Engineer: How does an antibody grip a patch of short helices and loops where charged side chains sit among exposed backbone and a little hydrophobic surface? That is the problem posed by this PTS EIIB type-1 domain-containing protein from Actinomycetes.

The target is: MAIEQTLIDALGGHLNIVEVEPCTMRIRVQVKTQRAVDEAALRVDGVLAVVRSGDVVQIVCGANSDDIATAMIASIQSVAHDTPVEALSQRAHA

The starting Fv is: VH: QVQLVQSGAEVKKPGASVKVSCKAFGYTDGAYIIHWVRQAPGQGLEWVGWIYMYNGKIKYAQKFQGRVTMTRDTSISTAYMELSRLRSDDTAVYYCARDENLDGSEAMAVWGQGTMVTVSS VL: DIQMTQSPSSVSASVGDRVTIACRASQDIDNALNWYQQRPGKAPQLLIYAASNLHSGVPSRFSGSGSGTDFTLTINSLQPEDFATYYCQQSDNDSDTFGGGTKLEIK

Predicted starting complex, target first:
């Protein structure tokens, strides 16, 4: 299973993901509920750290973080292309 | 608007099981938590557990581990709580409640009307 | 599990009074504390989330404060509809816990 799909599943599925933001050395994910996040499942090869606060999960993947975040966004968009509302990140934010 | 409607009152004998349903109405996509909370007559609120409606992930209060099973049917937006090996001190109103993200915090913002379960010989 | 202790267990007050209800957590829960109102025969309703934020539609006479282990709910200028039982609940971990409740009775 590709790392982006593993991370999406561990975050509680695409419907739990409000926004995915590439942040250079980490991926910032806003979720609907932290209860759905399986932190142990996030700790796969390539993940250096996981930090959770409020409704945000930060996944530290180092230099590959932006590429993984982009793949996550693309994967979420391909599932929801007929219904582009609520559960999708629209862009990297400023 | 989200609304939770629960199944009707139940009368059971000790040793039996009960299954309470909680149907969600309104615009929902399955990425939410349903809590179950009970209240014995004249007593306070007691958390039983929660279920994540999308994939069925559960967490039970330690007191109920081994006697409670929470399930859901996503096709009809319905959560279920089954409590087995009933005894008289399980007599209570059983509520379902939807957990919501309010500014990054989790709170039980929407409640069902409650289901009275009476356990008597 | 995190224990939640409410005090007082009951209080008598008159319309127009100011009432304060306390909730203490057995460990630091930051601001992960919610308050609920339950009128007799009714389901609970969310009043306050994250210690101090009013839920939509809740009158401004309700307020919450505190962080860490000590929290308060304050009701200014009591109205007849405020006579109910009030519960705190922690949301700091996956195993939620309610306080024992505070019954607010009309004097």
């Amino acid at each position: 299973m590709a790392i982006e799909q593993t991370l999406i599943d561990a975050l509680g599925g695409h419907l739990n993901i409000v926004e995915v933001e590439p942040c250079t050395m980490r991926i910032r994910v806003q979720v609907k509920t932290q209860r759905a996040v399986d932190e142990a499942a996030l700790r796969v090869d390539g993940v250096l750290a996981v930090v959770r606060s409020g409704d945000v999960v930060q996944i530290v993947c180092g230099a590959n973080s932006d590429d993984i975040a982009t793949a996550m966004i693309a994967s979420i968009q391909s599932v929801a292309h007929d219904t582009p509302v609520e559960a999708l990140s629209q862009r990297a934010h400023a | 608007q989200v609304q939770l409607v629960q199944s009707g009152a139940e009368v059971k004998k000790p040793g039996a099981s009960v299954k309470v349903s909680c149907k969600a109405f309104g615009y929902t996509d399955g990425a939410y938590i349903i809590h179950w909370v009970r209240q014995a007559p004249g007593q306070g609120l007691e958390w039983v557990g929660w279920i994540y409606m999308y994939n069925g992930k559960i967490k039970y209060a330690q007191k109920f581990q081994g006697r409670v099973t929470m399930t859901r049917d996503t096709s009809i937006s319905t959560a279920y709580m089954e409590l087995s090996r009933l005894r008289s001190d399980d007599t209570a109103v059983y509520y379902c409640a939807r957990d919501e993200n309010l500014d990054g915090s989790e709170a039980m913002a929407v409640w069902g009307q409650g289901t009275m379960v009476t356990v008597s010989s | 599990d995190i224990q939640m202790t409410q005090s007082p267990s009951s209080v008598s007050a008159s319309v127009g009074d100011r009432v304060t209800i306390a909730c203490r957590a057995s460990q630091d829960i930051d601001n992960a504390l919610n308050w609920y109102q339950q009128r007799p025969g009714k389901a609970p309703q969310l009043l306050i989330y994250a210690a101090s934020n009013l839920h939509s539609g809740v009158p401004s006479r309700f307020s919450g404060s505190g962080s860490g282990t000590d929290f308060t709910l304050t009701i200014n200028s009591l109205q007849p509809e405020d006579f109910a039982t009030y519960y705190c609940q922690q949301s700091d971990n996956d195993s939620d816990t309610f306080g024992g409740g505070t019954k607010l009775e009309i004097k």

Analyst: Every structure and binding effect here is predicted; none is measured. Binder residues carry VH or VL, numbered sequentially along each chain, and unlabelled residues belong to the target. Each round starts from the parent, the best design so far.

Engineer: Take VH Y52→L, Y54→W, N101→Y and E106→R. VH Y52 lies against G12 and A36, hydrogen-bonding to the G12 backbone, and VH Y54 covers G12, G13 and L15. VH N101 bonds to the K32 backbone, and VH E106 to T33. Does the set improve or worsen binding?

Analyst: It greatly worsens predicted binding, so the parent stays. The variant cannot be placed reliably, which leaves no contacts to explain the loss.

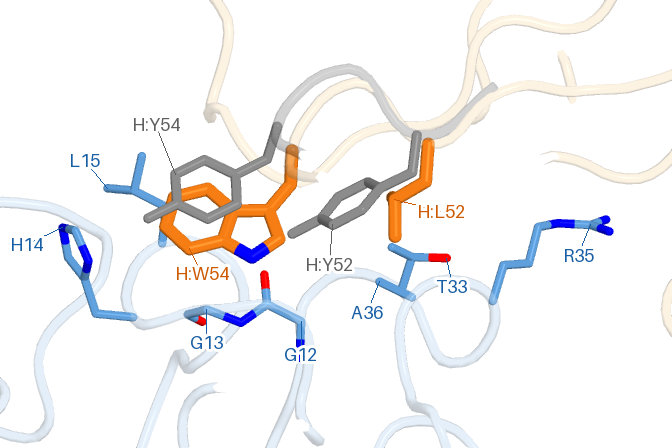
VH Y52→L and Y54→W are laid onto the parent's pose near G12, L15 and A36, with old side chains gray, new ones orange and target residues blue. Only one of the repeated predictions is pictured each time, with dashes for its possible hydrogen bonds; the description keeps to bonds found in a majority of the models.

Engineer: Estimate the effect of VH Y54→L and E106→H, replacing the ring over G12, G13 and L15 and the acid against T33.

Analyst: They likely impair binding and are dropped. The leucine keeps L15 but loses both glycines, while the histidine rests on T33 and bonds to the Q34 backbone. Reduced coverage or the lost T33 hydrogen bond could be responsible.

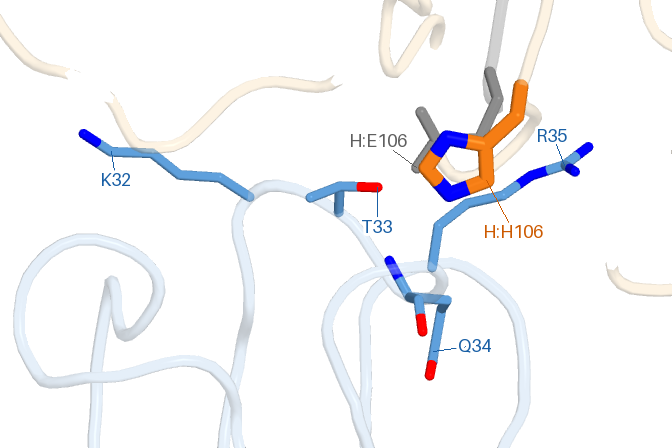
VH E106→H is shown beside T33 and Q34.

Engineer: Consider VH G30→P, Y52→F and E106→Y with VL N93→T. VH G30 has no steady contact, VH Y52 bonds to G12, VH E106 bonds to T33, and VL N93 grazes R35. Tighter or looser than the parent?

Analyst: Tighter, by prediction, and this becomes the parent. The proline takes over an L15 contact from VH D29. The phenylalanine gives up the hydrogen bond but nestles among G12, N16, T33 and A36. The tyrosine covers T33 and Q34 and bonds to the Q34 backbone, while the threonine still only grazes R35. Broader packing probably helps, though no substitution can be credited alone.

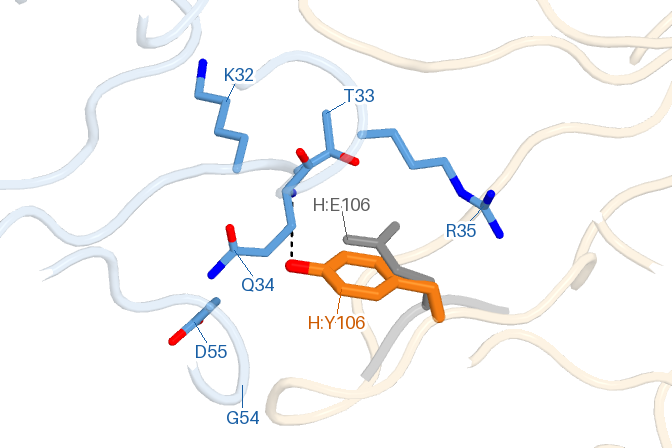
VH E106→Y is shown with T33, Q34 and R35.

Engineer: Suppose we make VH F52→W, D99→G and N101→F with VL D94→S. VH F52 occupies that niche, VH D99 forms a salt bridge with R35, VH N101 bonds to K32 and D55, and VL D94 skims R35. Stronger or weaker?

Analyst: Much weaker, as computed, so nothing is kept. No dependable bound arrangement emerges. Glycine cannot form the salt bridge, phenylalanine lacks asparagine's polar group, and tryptophan may crowd the niche, but these explanations are inferences.

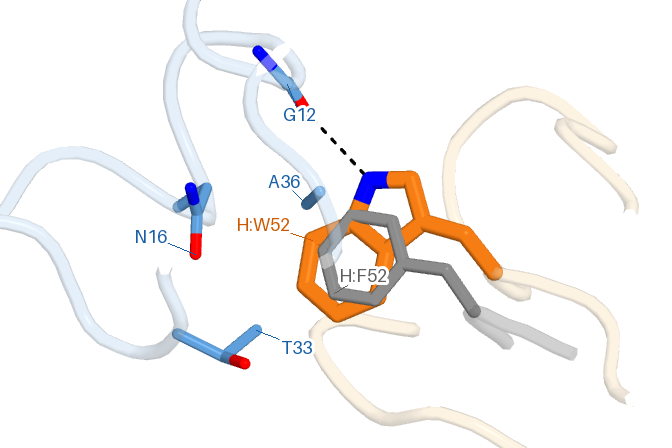
VH F52→W is shown among G12, N16, T33 and A36.

Engineer: Is VH D99→E with E100→Y a favourable change? The aspartate pairs with R35, and VH E100 has no consistent partner.

Analyst: Yes, favourable in the prediction, and both enter the parent. VH E99 keeps the salt bridge, VH Y100 brushes H93, and VL D94 gains its own bridge to R35. The longer acid may let the arginine settle between the two chains.

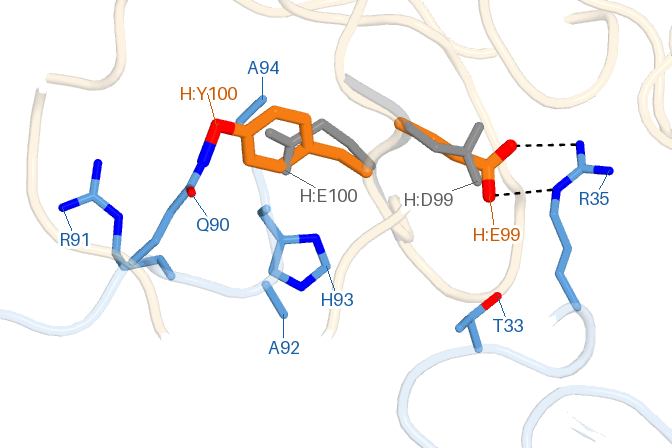
VH D99→E and E100→Y are shown near R35 and H93, with the old binder laid onto the new pose.

Engineer: Is VH Y54→H with E99→D, Y100→E and L102→F deleterious? VH Y54 now covers G13 and L15 and bonds to H14, VH E99 bridges to R35, and the other two brush H93.

Analyst: No, it is predicted to be neutral, and the parent stands. The histidine keeps the packing and bonds to the L15 backbone, the aspartate retains the bridge, and the H93 contacts fade. Both previous substitutions are reversed without clear cost, so the accompanying changes may compensate.

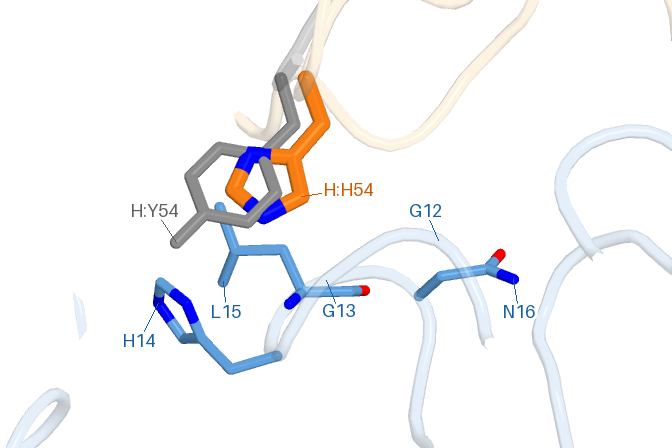
VH Y54→H is shown beside G13, H14 and L15.

Engineer: Does VH G104→I with Y106→L improve or worsen binding? The glycine just reaches D55, and the tyrosine lies across T33 and Q34.

Analyst: It worsens modelled binding and is set aside. The isoleucine meets G54 and D55, but the leucine contacts R35 instead of T33 and Q34, and VH N101 loses its D55 bond. The new packing apparently cannot repay the lost ring contacts and hydrogen bonds.

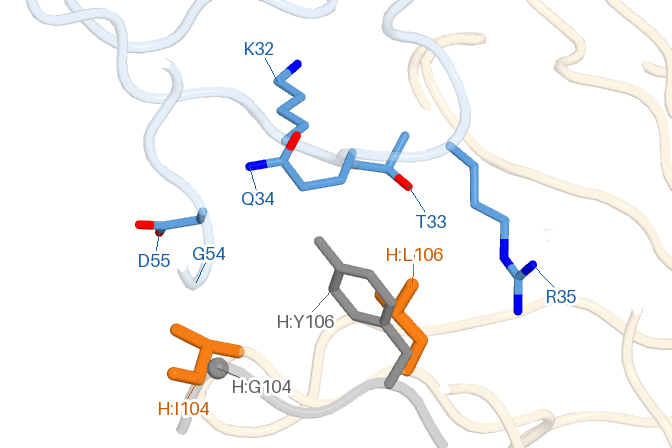
VH G104→I and Y106→L are shown with T33, Q34, R35, G54 and D55.

Engineer: What is your estimate for VH R98→T and N101→T? The arginine makes no lasting target contact, while the asparagine bonds to D55 and the K32 backbone.

Analyst: They likely maintain binding, and the parent is unchanged. VH T98 stays off the target and VH T101 keeps the K32 bond. The D55 bond disappears, as does one from the VL T93 backbone to R35, suggesting that neither is essential.

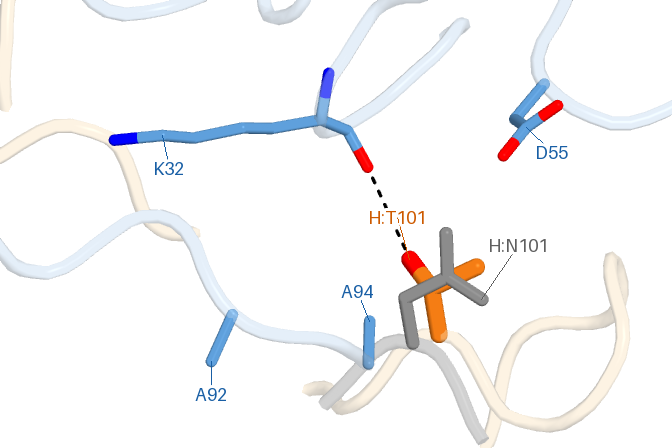
VH N101→T is shown near K32 and D55.

Engineer: VH P30→S and Y54→D replace two residues resting on L15, with the tyrosine also engaging G13 and H14. Is that variant tighter or looser?

Analyst: Neither; expected affinity about matches the parent, which stays. The serine only grazes L15, and the aspartate only skims G12 and L15. This edge seems tolerant of reduced packing.

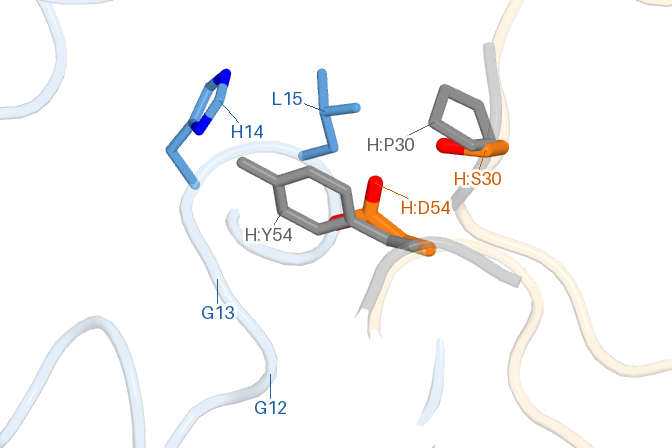
VH P30→S and Y54→D are shown with G12, G13, H14 and L15.

Engineer: Would VH Y106→N with A109→R give a stronger or weaker binder? The tyrosine holds T33 and Q34, and the alanine has no regular contact.

Analyst: Weaker, by prediction, so neither is kept. The asparagine lies against R35, the new arginine finds no partner, and the bonds from VH N101 to D55 and VL T93 to R35 vanish. Losing those bonds is tolerated elsewhere, so the missing tyrosine is the likelier cause.

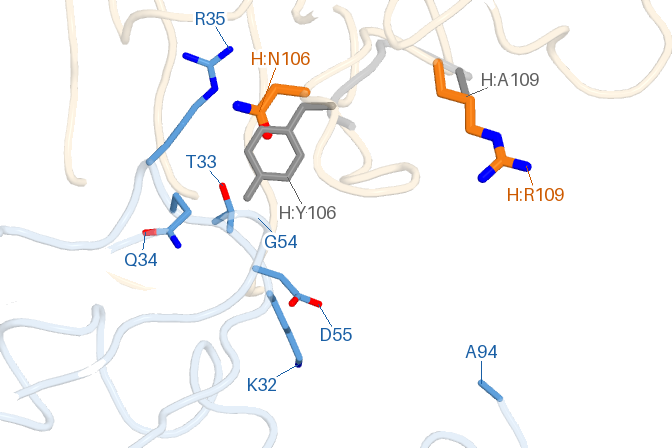
VH Y106→N and A109→R are shown with T33, Q34, R35 and D55.

Engineer: Is VH Y54→T with E99→R favourable? The ring sits by G13, H14 and L15, and the acid pairs with R35.

Analyst: No, it is computed to be strongly unfavourable and is discarded. Its placement is too uncertain to read contacts from, but swapping an acid for a positive charge beside R35 plausibly turns attraction into repulsion.

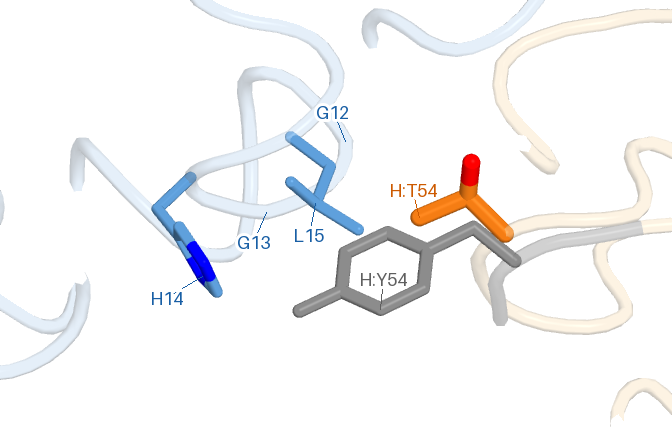
VH Y54→T is laid onto the parent's pose beside G13, H14 and L15.

Engineer: VL D94→S and D96→S change two residues that form salt bridges with R35. Is that deleterious?

Analyst: Yes, severely so in the prediction, and the parent remains. VL S94 hardly reaches R35 and VL S96 loses steady contact. VH A31 gains packing against K32 and VH Y106 a bond to the G54 backbone, but these apparently cannot replace charge pairing.

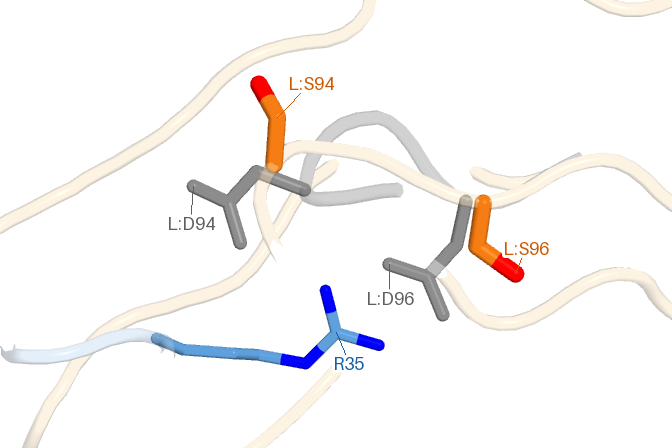
VL D94→S and D96→S are shown with R35.

Engineer: Does VH Y100→R with VL S91→R improve or worsen binding? The old residues lightly touch H93 and R35, respectively.

Analyst: It sharply worsens predicted binding and is not carried forward. VH R100 has no steady partner, while VL R91 puts a positive charge near R35. The VL D94 bridge, the VH N101 bond to K32 and the VH F52 contact with G12 all go. Repulsion probably unsettles the interface.

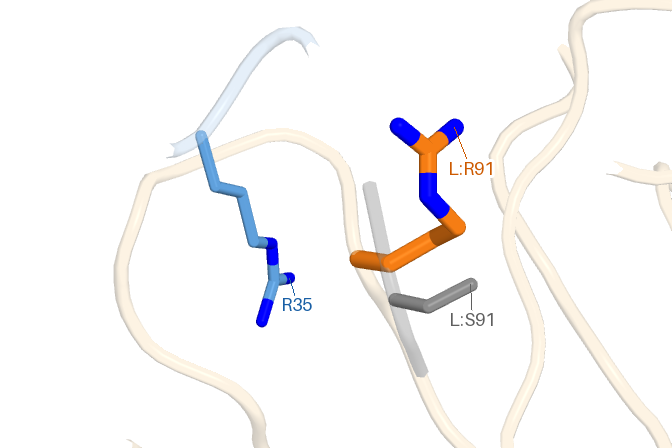
VL S91→R is shown beside R35.

Engineer: Estimate the effect of VH K57→H with VL D94→Q. The lysine rests on A36 and bonds to the R35 and V37 backbone, and the aspartate bridges to R35.

Analyst: They likely impair binding greatly, so the parent holds. The histidine merely brushes A36, presumably too short to reach the backbone carbonyls. The glutamine bonds to the R35 backbone but offers no charge. Either loss could dominate.

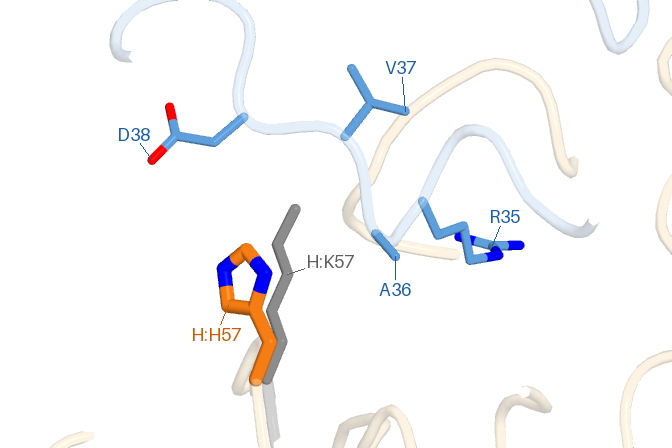
VH K57→H is shown with R35, A36 and V37.

Engineer: Take VH P30→G, F52→Y, N55→T and Y100→E. The proline meets L15, the phenylalanine fills its niche, the asparagine grazes G12, and the tyrosine brushes H93. Tighter or looser?

Analyst: Looser, as modelled, and the set is dropped. The threonine settles against G12, but the glycine and glutamate lack steady contacts. VH Y52 regains its G12 bond while losing N16 and T33, so its hydroxyl may cost more in fit than it returns. A more flexible loop could also contribute.

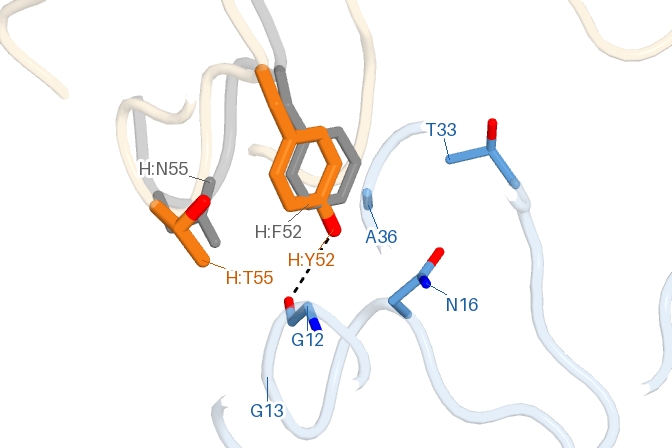
VH F52→Y and N55→T are shown among G12, N16, T33 and A36.

Engineer: Would you call VH N55→T with VL D92→Y stronger or weaker? The asparagine grazes G12, and the aspartate has no stable target contact.

Analyst: Stronger, by prediction, and it becomes the parent. The threonine lies against G12, while the tyrosine stays off the target. A methyl-bearing side chain may suit the exposed glycine, but the threonine also appears in the preceding, looser variant, and an indirect effect of the tyrosine remains possible.

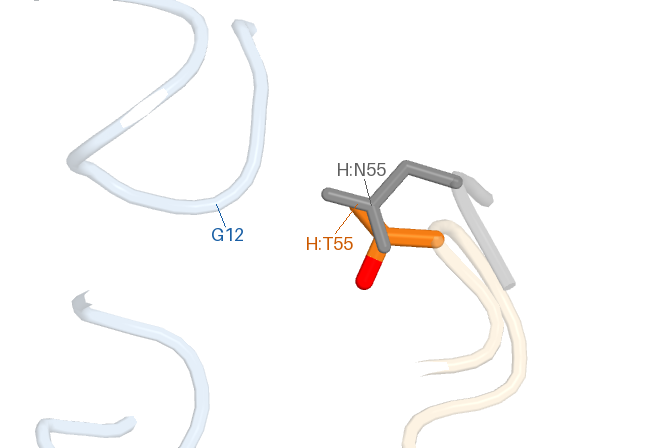
VH N55→T is shown beside G12.

Engineer: Is VH Y54→D with E99→F favourable? The tyrosine engages G13, H14 and L15, and the glutamate pairs with R35.

Analyst: No, it is predicted to be very unfavourable and is rejected. The phenylalanine touches R35 without a salt bridge, and the aspartate only skims G12 and L15. VH F52 and VH T55 lose G12, and VH Y106 loses a contact it has with R35 in this parent. Since VH Y54→D is tolerated in another pairing, the missing acid at VH 99 is the likelier cause.

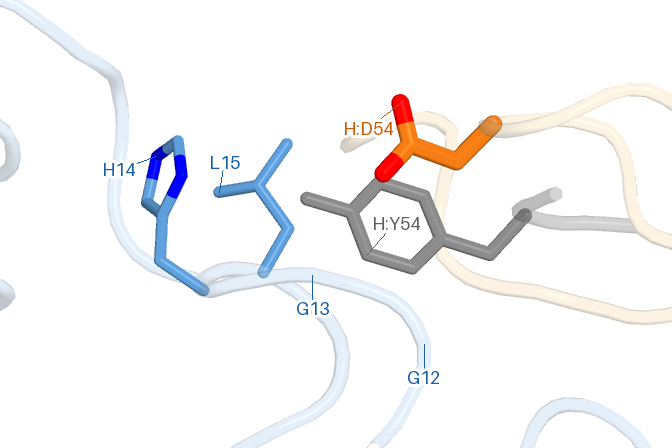
VH Y54→D is shown with G12, G13, H14 and L15.

Engineer: Which design is best overall?

Analyst: The one carrying VH G30→P, Y52→F, N55→T, D99→E, E100→Y and E106→Y with VL D92→Y and N93→T. Its predicted binding is far better than that of the starting design.

Its sequence is: VH: QVQLVQSGAEVKKPGASVKVSCKAFGYTDPAYIIHWVRQAPGQGLEWVGWIFMYTGKIKYAQKFQGRVTMTRDTSISTAYMELSRLRSDDTAVYYCAREYNLDGSYAMAVWGQGTMVTVSS VL: DIQMTQSPSSVSASVGDRVTIACRASQDIDNALNWYQQRPGKAPQLLIYAASNLHSGVPSRFSGSGSGTDFTLTINSLQPEDFATYYCQQSYTDSDTFGGGTKLEIK

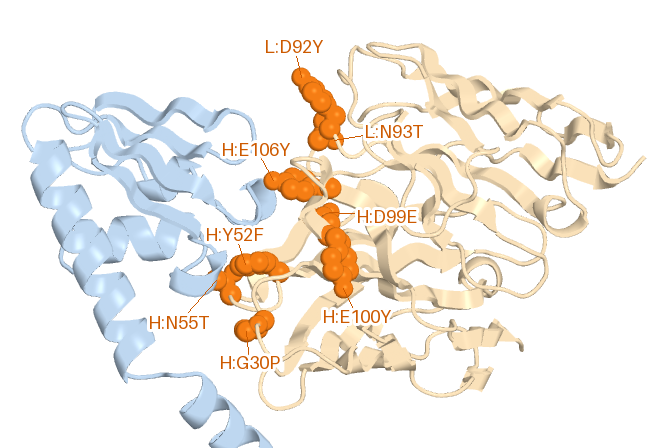
The whole final complex is shown with the target pale blue, the binder pale orange and the side chains that differ from the start as orange spheres.

Engineer: What does this target want from a binder?

Analyst: The predictions favour surrounding R35 with acids at VH 99, VL 94 and VL 96, while VH I33 and VH W50 lie against it. They also favour a long hydrogen-bond donor at VH 57 for the R35 and V37 backbone, phenylalanine at VH 52, and tyrosine at VH 106 by T33 and Q34. A small polar residue at VH 101 keeps the K32 bond, and threonine at VH 55 may help against G12. VH 30 and VH 54, near L15, appear more forgiving.

These preferences come from grouped substitutions, so individual contributions remain uncertain. The predictions argue against trading the VH 106 tyrosine for a smaller side chain, and most consistently against removing the acids around R35 or placing a positive charge beside it.